# Swaps in a minibinder against bacterial single-stranded DNA-binding protein

The target was bacterial single-stranded DNA-binding protein, which coats exposed DNA strands during replication and repair. The site was a group of its beta strands and their adjoining loops.

Target sequence: MMSGVNKVILVGNLGADPSMRYTPNGTAVANFNIATTERFTNKNGERESRTEWHRIVAWARLAEICNQYLKKGKQVYIEGRLQTRTWEDQSGNKRSTTEVIANNMVMLGRAGEVEEFPAQEFPPDDVAQAPPEEDASQTPAGDEDDLPF

Starting minibinder, 94 residues: GFVINIYGEDHEAFEARRGGARFRATFSPNSVVVSIEKQGPMENYEELDRGLRRAASRLIEGMRKARSDEERERVIRDFFREVVREMKEWLAKQ

Predicted starting complex, target first:
């Protein structure tokens, strides 16, 4: 019985510092958004840019590392998977939020920066994969279902 | 169907669909998005995955060595193009 493939890789910049909390079982969860920006020339010959925001969730030790080292504006590499959850907003409407559950994070830094992070590869006993889901982010985000498949 | 999309001055995109698999990659000077989704088995995925891992390793190494914004952009563009090449090679075998 074969599961599918669900892989996402992002390079982008944080829009704000991560937020972190602990679940009742003591597991850390961190949330942050990464911007990716597209620049193009529109039909009028004018240059435009469009920013896509990606919601990132990190668990356990990866959450602690992200919360400790990442700051607004930092460029990062994120590898993970998409996860869509359903929830009900304050008006009673059903909403879906798609998040990237991070398996790996690497800070990419600016050229010439001498910042050293000895744990660019995380220890093997830290599962880079999400622990049991206990996070209940309530921020609404539209599904990204416009991929031309 | 097979769809290849959109090239701008500072933006490139690849989108494709085959065998229930969805591929997307987009590039801009300071960012990349890659997604691959399929329910059920994907033939030869292990080969594609190895190619993506090699590309990611080169990206990370190259970004650590880059000395200018121009070098950083080149490293990210090379990563994007390598990923697209791997995706296209996988598609050609289907």
């Amino acid at each position: 019985m074969m599961s599918g493939v669900n892989k996402v890789i992002l390079v982008g910049n944080l829009g704000a510092d991560p937020s972190m909390r602990y679940t009742p079982n003591g597991t850390a969860v961190a949330n942050f958004n990464i911007a990716t920006t597209e620049r193009f020339t529109n039909k009028n010959g004018e240059r435009e840019s469009r920013t896509e925001w990606h919601r990132i969730v990190a668990w356990a030790r990866l959450a602690e590392i992200c919360n400790q080292y990442l700051k607004k504006g930092k460029q990062v590499y994120i590898e993970g998977r998409l996860q869509t959850r359903t929830w009900e907003d304050q008006s009673g409407n059903k909403r879906s939020t798609t998040e990237v559950i991070a398996n790996n994070m690497v800070m990419l830094g600016r050229a010439g920066e001498v910042e050293e992070f000895p744990a660019q590869e995380f220890p093997p006993d830290d599962v880079a994969q999400a622990p049991p889901e206990e996070d209940a982010s309530q921020t609404p985000a539209g599904d990204e279902d416009d991929l031309p498949f | 169907g097979f769809v290849i999309n959109i090239y701008g001055e500072d933006h490139e995109a690849f989108e494709a669909r085959r065998g229930g698999a969805r591929f997307r990659a987009t590039f801009s000077p300071n960012s990349v998005v890659v997604s691959i989704e399929k329910q059920g088995p994907m033939e030869n995925y292990e080969e594609l995955d190895r190619g993506l891992r090699r590309a990611a390793s080169r990206l990370i190494e190259g970004m650590r060595k880059a000395r200018s914004d121009e070098e950083r952009e080149r490293v990210i563009r090379d990563f994007f193009r390598e990923v697209v090449r791997e995706m296209k090679e996988w598609l050609a075998k289907q």

All structures and binding outcomes here came from computation, not laboratory measurement.

The binder's fourth strand initially paired with the target's backbone at Val5, Lys7, Ile9 and Val11, while two binder helices lay against neighboring residues. Each candidate was compared with the baseline, the best design up to that point. Residues below are the binder's unless assigned to the target.

## 1. Valine 34 to tryptophan, isoleucine 76 to threonine

Relative to the baseline, this candidate was predicted to bind far worse. Val34, in the fourth strand, had paired with and rested against target Ile9. In a different pose, Trp34 paired with target Lys7 and leaned on it and Val5, suggesting that the strand had slipped. Thr76, in the second helix, pressed on target Val11, which isoleucine had only grazed. Neither swap was tested alone.

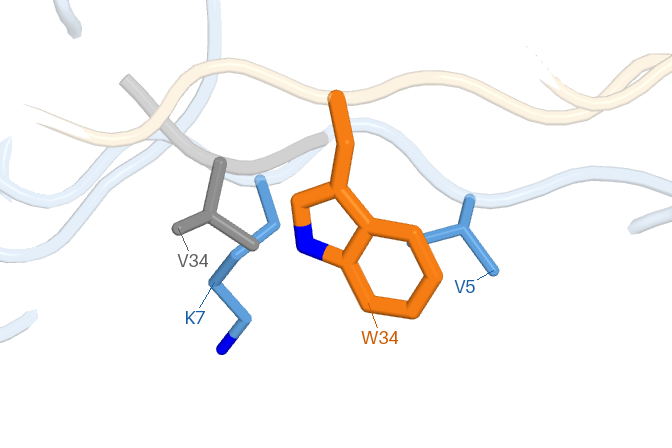
Valine 34 to tryptophan near target Val5 and Lys7, with the old side chain gray, the new one orange and target residues blue. Dashes in these pictures mark polar contacts in a single prediction; the text goes by what most predictions agree on, which may be fewer bonds.

## 2. Aspartate 49 to glycine

The predicted consequence of this swap was greatly weakened binding. Asp49, in the first helix, had formed a salt bridge with target Lys7, and the candidate could not be placed reliably. Glycine removed the charge and tends to loosen helices, so either effect may have mattered.

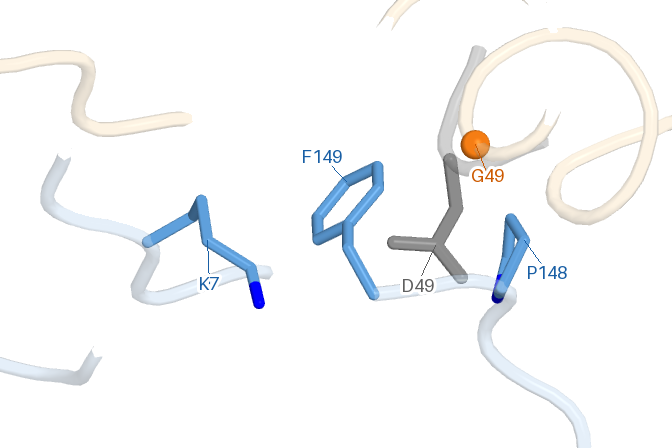
Aspartate 49 to glycine, with target Lys7, Pro148 and Phe149.

## 3. Glutamate 15 to phenylalanine

In this mutant, modelled binding was sharply diminished. The pose changed, yet neither side chain at this second-strand position touched the target consistently. The contacts left the loss unexplained.

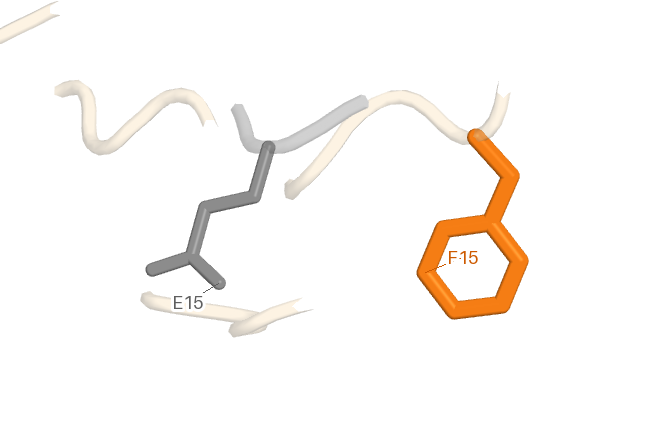
Glutamate 15 to phenylalanine, with no target residue close enough to draw.

## 4. Aspartate 10 to asparagine, valine 32 to proline

This pair amounted to a major predicted setback, with no dependable pose. Asp10, in a loop, had formed a salt bridge with target Arg47, and Val32 had paired with and lain against target Val11. Asparagine lacks the charge, and proline lacks the backbone hydrogen used in strand pairing. Either could have been responsible.

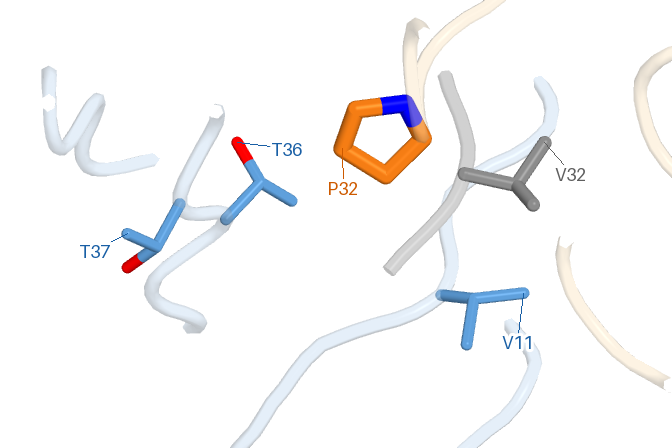
Valine 32 to proline, with target Val11, Thr36 and Thr37.

## 5. Phenylalanine 23 to glutamine, arginine 72 to leucine

The binder bearing these swaps fell far below the baseline in predicted binding, and its placement was uncertain. Arg72, in the second helix, had hydrogen-bonded to target Gln75 and the backbone of target Leu108 and Gly109, which leucine's side chain cannot do. Phe23, in the third strand, had no lasting target contact but may have supported the fold.

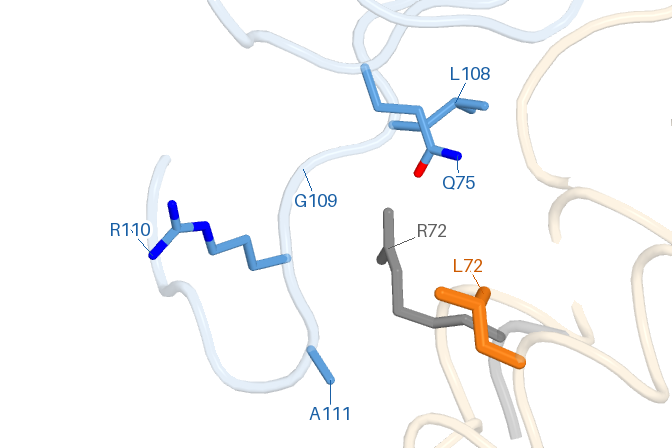
Arginine 72 to leucine, with target Gln75, Leu108, Gly109 and Arg110.

## 6. Valine 33 to alanine, glycine 40 to glutamate

This variant's computed binding was much weaker than the baseline's. Val33 had nestled against target Leu10, Thr36 and His54, whereas alanine only brushed that patch. Glu40 kept little of the loop glycine's light contact with the target's N-terminus. Elsewhere, Asp49 neared target Glu79 and Arg72 neared target Arg110, both like-charge pairings. No single cause could be isolated.

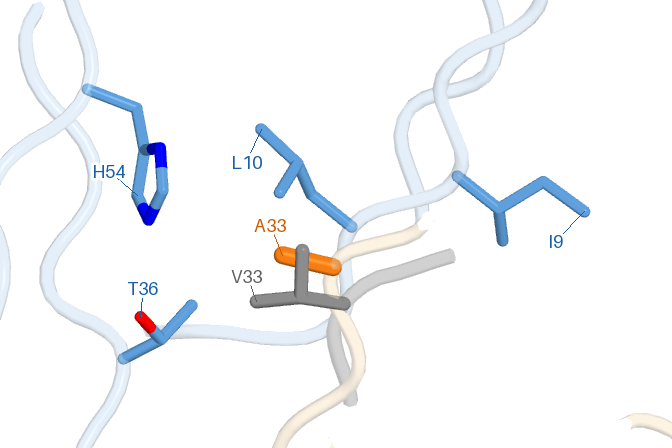
Valine 33 to alanine, with target Ile9, Leu10, Thr36 and His54.

## 7. Tyrosine 45 to lysine

Compared with the baseline, this candidate was expected to bind far worse. Tyr45, in the first helix, had covered target Val5, which lysine scarcely reached. The pose shifted, rearranging contacts around target Thr36 and Thr37. A flexible, charged chain was probably a poor substitute for a ring against that nonpolar residue.

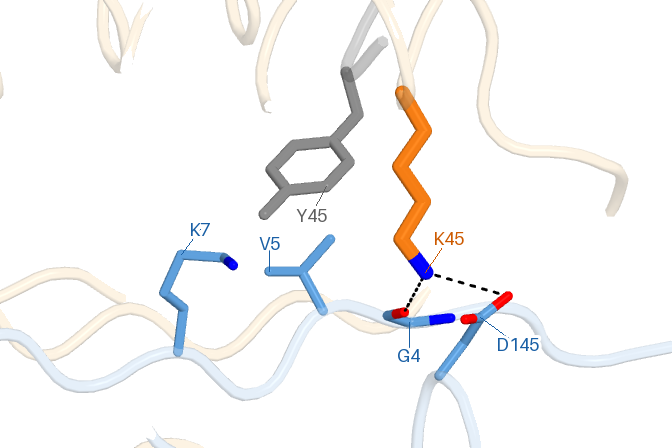
Tyrosine 45 to lysine, with target Gly4, Val5 and Lys7.

## 8. Valine 34 to lysine

The modelled consequence was severely weakened binding, with no trustworthy pose. Valine favors strands and had suited the hydrophobic target Ile9. Lysine probably disrupted that fit by bringing charge into the middle of the paired strand.

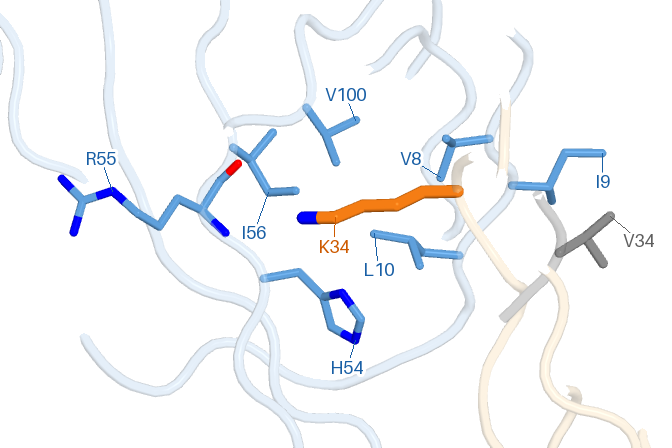
Valine 34 to lysine, with target Val8, Ile9, Leu10 and His54.

## 9. Histidine 11 to asparagine

This mutant showed enhanced predicted binding and became the baseline. His11, in the second strand, had leaned on target Glu38, while Asn11 held no consistent contact. Elsewhere, Glu12 gained a salt bridge with target Arg47, Ser28 settled against target Thr37 and Leu52 against target Lys7, although Val34 lost its side-chain packing on target Ile9. The benefit seemed indirect, perhaps because the smaller residue let its neighbors settle.

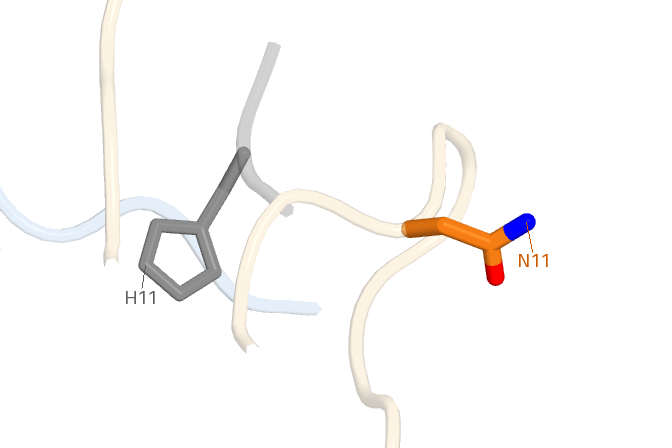
Histidine 11 to asparagine, with no target residue within drawing range.

## 10. Tyrosine 45 to aspartate

In summary, this swap was a large computed setback. Aspartate hardly touched target Val5, and the pose moved, losing the Glu12 salt bridge and Ser28's packing on target Thr37. Both charges had now fared badly here, suggesting a need for broad nonpolar contact.

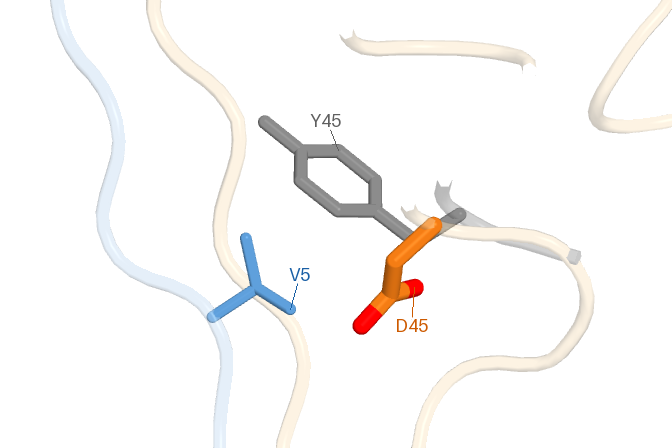
Tyrosine 45 to aspartate, with target Val5.

## 11. Glycine 8 to glutamate, valine 34 to glutamate

The binder carrying both swaps was predicted to underperform the baseline badly, and no reliable pose emerged. Gly8, in the first strand, had just skimmed target Arg47, and Val34 had paired with target Ile9. The result echoed lysine at position 34, though Glu8 may have contributed.

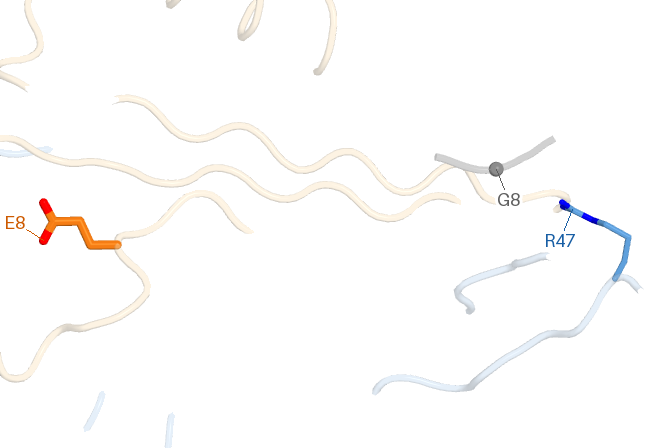
Glycine 8 to glutamate, with target Arg47.

## 12. Valine 33 to methionine

This variant's predicted binding was on par with the baseline's, and it was not kept. Methionine traded valine's close fit against target Leu10, Thr36 and His54 for glancing contacts, much as alanine had. Looser packing here was therefore unlikely to explain candidate 6 by itself.

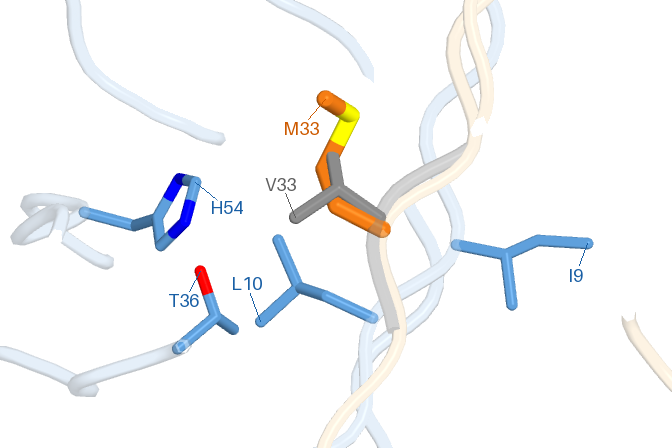
Valine 33 to methionine, with target Ile9, Leu10, Thr36 and His54.

## 13. Valine 34 to glutamate, arginine 72 to proline

Against the baseline, this candidate was modelled as binding far worse, with its position unresolved. Val34 had paired with target Ile9, and Arg72 had hydrogen-bonded to target Gln75. Charge in the strand was again suspect, but proline could also have distorted the second helix.

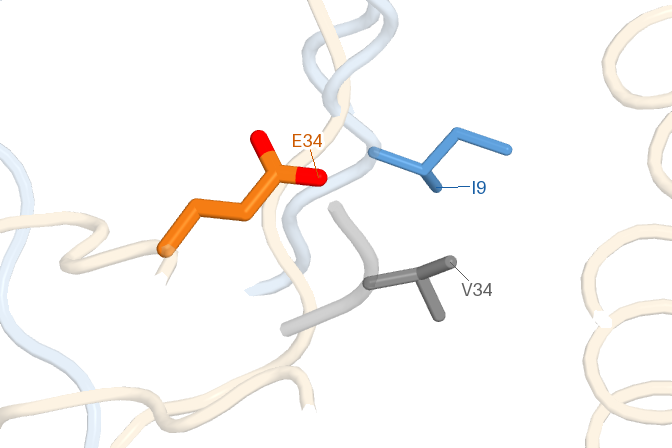
Valine 34 to glutamate, with target Ile9.

## 14. Arginine 64 to glutamate

The expected consequence was roughly preserved binding, so the baseline stayed. Arg64, in the first helix, had only grazed target Val106, Met107 and Leu108, and glutamate made no regular contact. The position seemed peripheral enough to tolerate charge reversal.

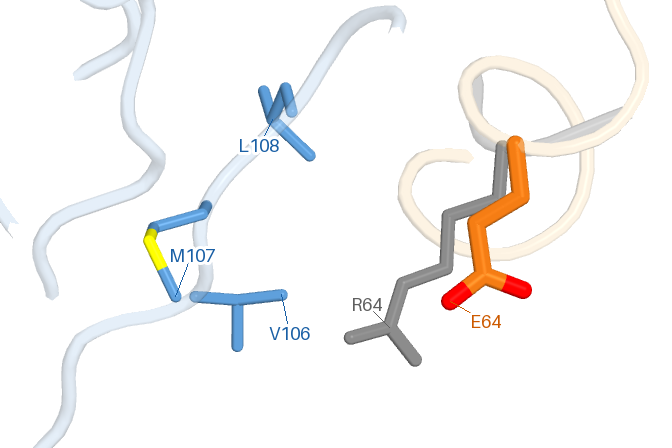
Arginine 64 to glutamate, with target Val106, Met107 and Leu108.

## 15. Phenylalanine 27 to tyrosine, serine 35 to threonine

In this double mutant, computed binding was enhanced, and both swaps joined the baseline. Position 27, in the third strand, still had no stable target contact, and position 35 still brushed target Lys7 and Val8. Asp10 gained salt bridges with target Arg39 and Arg47, and Val34 again packed against target Ile9, while Glu12's bridge and Ile60's contact with target Tyr77 disappeared. Threonine's preference for strands may have steadied the pairing, but neither swap could be credited alone.

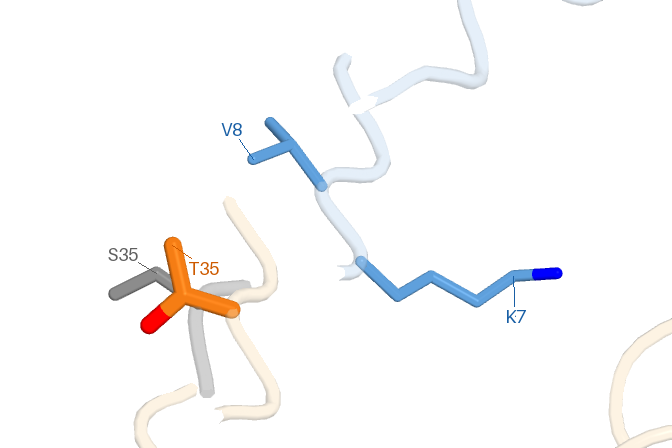
Serine 35 to threonine, with target Lys7 and Val8.

## 16. Alanine 25 to glutamate

This swap came out as a substantial predicted setback. Neither residue at this third-strand position engaged the target steadily, but the pose shifted, breaking Asp10's salt bridges and Leu59's contact with target Leu108. The larger, charged side chain may have disturbed the binder's own packing.

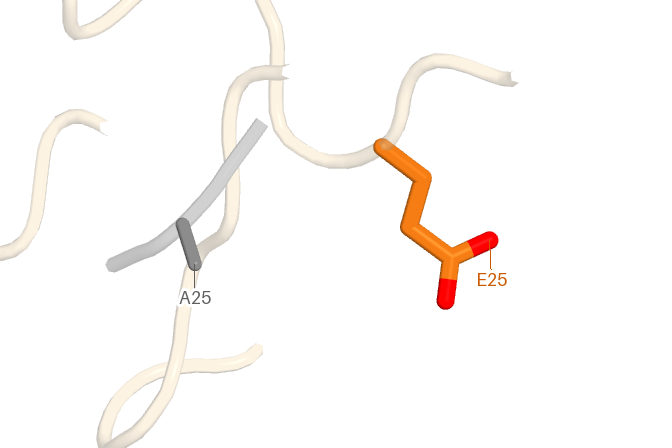
Alanine 25 to glutamate, with no target residue near enough to show.

## 17. Tyrosine 45 to tryptophan, serine 68 to asparagine

The binder with these swaps performed about like the baseline in the prediction and was not adopted. Trp45 kept the contact with target Val5 and extended it to target Lys7, consistent with an aromatic ring suiting this spot. Asn68, in a loop, brushed target Ala111, where serine had made no lasting contact.

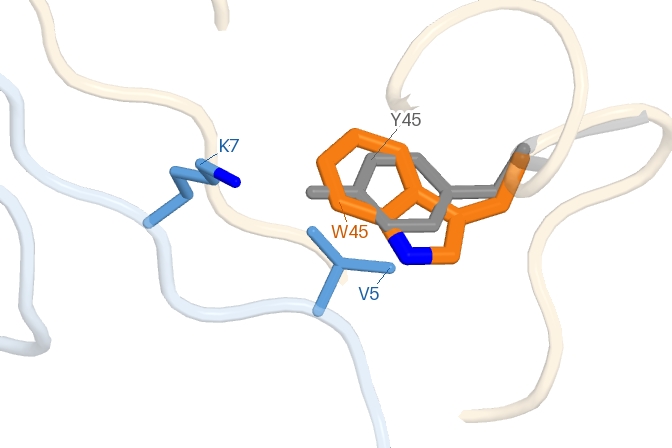
Tyrosine 45 to tryptophan, with target Val5 and Lys7.

## 18. Valine 34 to isoleucine, arginine 72 to glutamate

This variant's modelled binding roughly matched the baseline's, and it was not carried forward. Isoleucine, branched and nonpolar like valine, retained both pairing and packing with target Ile9. Glu72 gave up the hydrogen bond to target Gln75 but replaced a like-charge approach to target Arg110 with a salt bridge. Those effects may have offset each other.

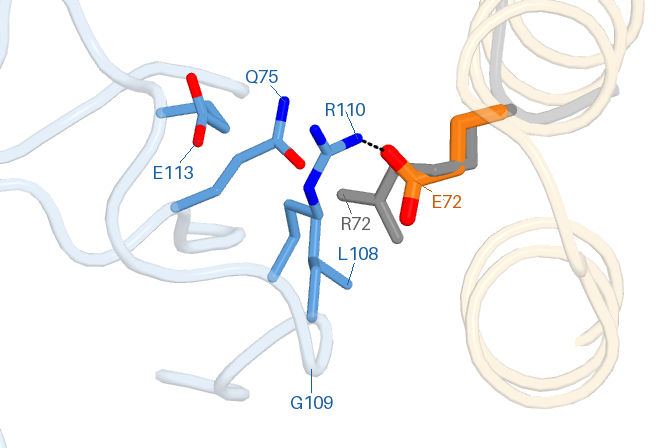
Arginine 72 to glutamate, with target Gln75, Leu108, Gly109 and Arg110.

## The resulting design

Candidate 15 was best overall, combining histidine 11 to asparagine, phenylalanine 27 to tyrosine and serine 35 to threonine. It was predicted to bind far better than the starting design, with a confidently modelled interface.

Final sequence: GFVINIYGEDNEAFEARRGGARFRATYSPNSVVVTIEKQGPMENYEELDRGLRRAASRLIEGMRKARSDEERERVIRDFFREVVREMKEWLAKQ

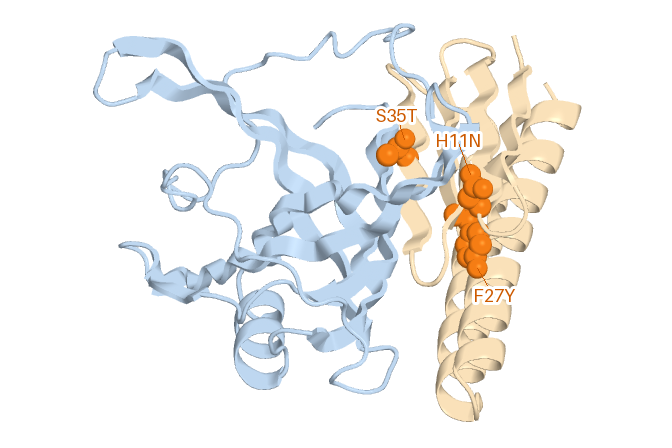
The final complex, with the target pale blue, the binder pale orange and side chains that differ from the start as orange spheres.

## What the predictions favored

The predictions favored an intact strand pairing, with Val32, Val34, Ile36 and Lys38 bonded to the backbone of target Val11, Ile9, Lys7 and Val5, respectively. Position 34 suited valine or isoleucine, and position 45 an aromatic ring over target Val5. Position 33 accepted valine or methionine. Nonpolar helix residues Ala56, Leu59, Ile60, Met63, Ile76 and Phe79 covered target Ile9, Val11, Tyr77, Val106 and Leu108, though they went largely untested.

Around this core, the best model placed Asp49 against target Lys7, and Asp10 against target Arg39 and Arg47, with Asn11 hydrogen-bonding to the backbone of target Arg39. Positions 64 and 72 tolerated charge reversal, the latter alongside another swap.

The predictions disfavored charge at 34 or 45 and glycine at 49. Tryptophan at 34 and proline at 32 or 72 also appeared risky, though only tested in pairs. Phenylalanine at 15 and glutamate at 25 were best avoided too, even though neither made steady contact with the target.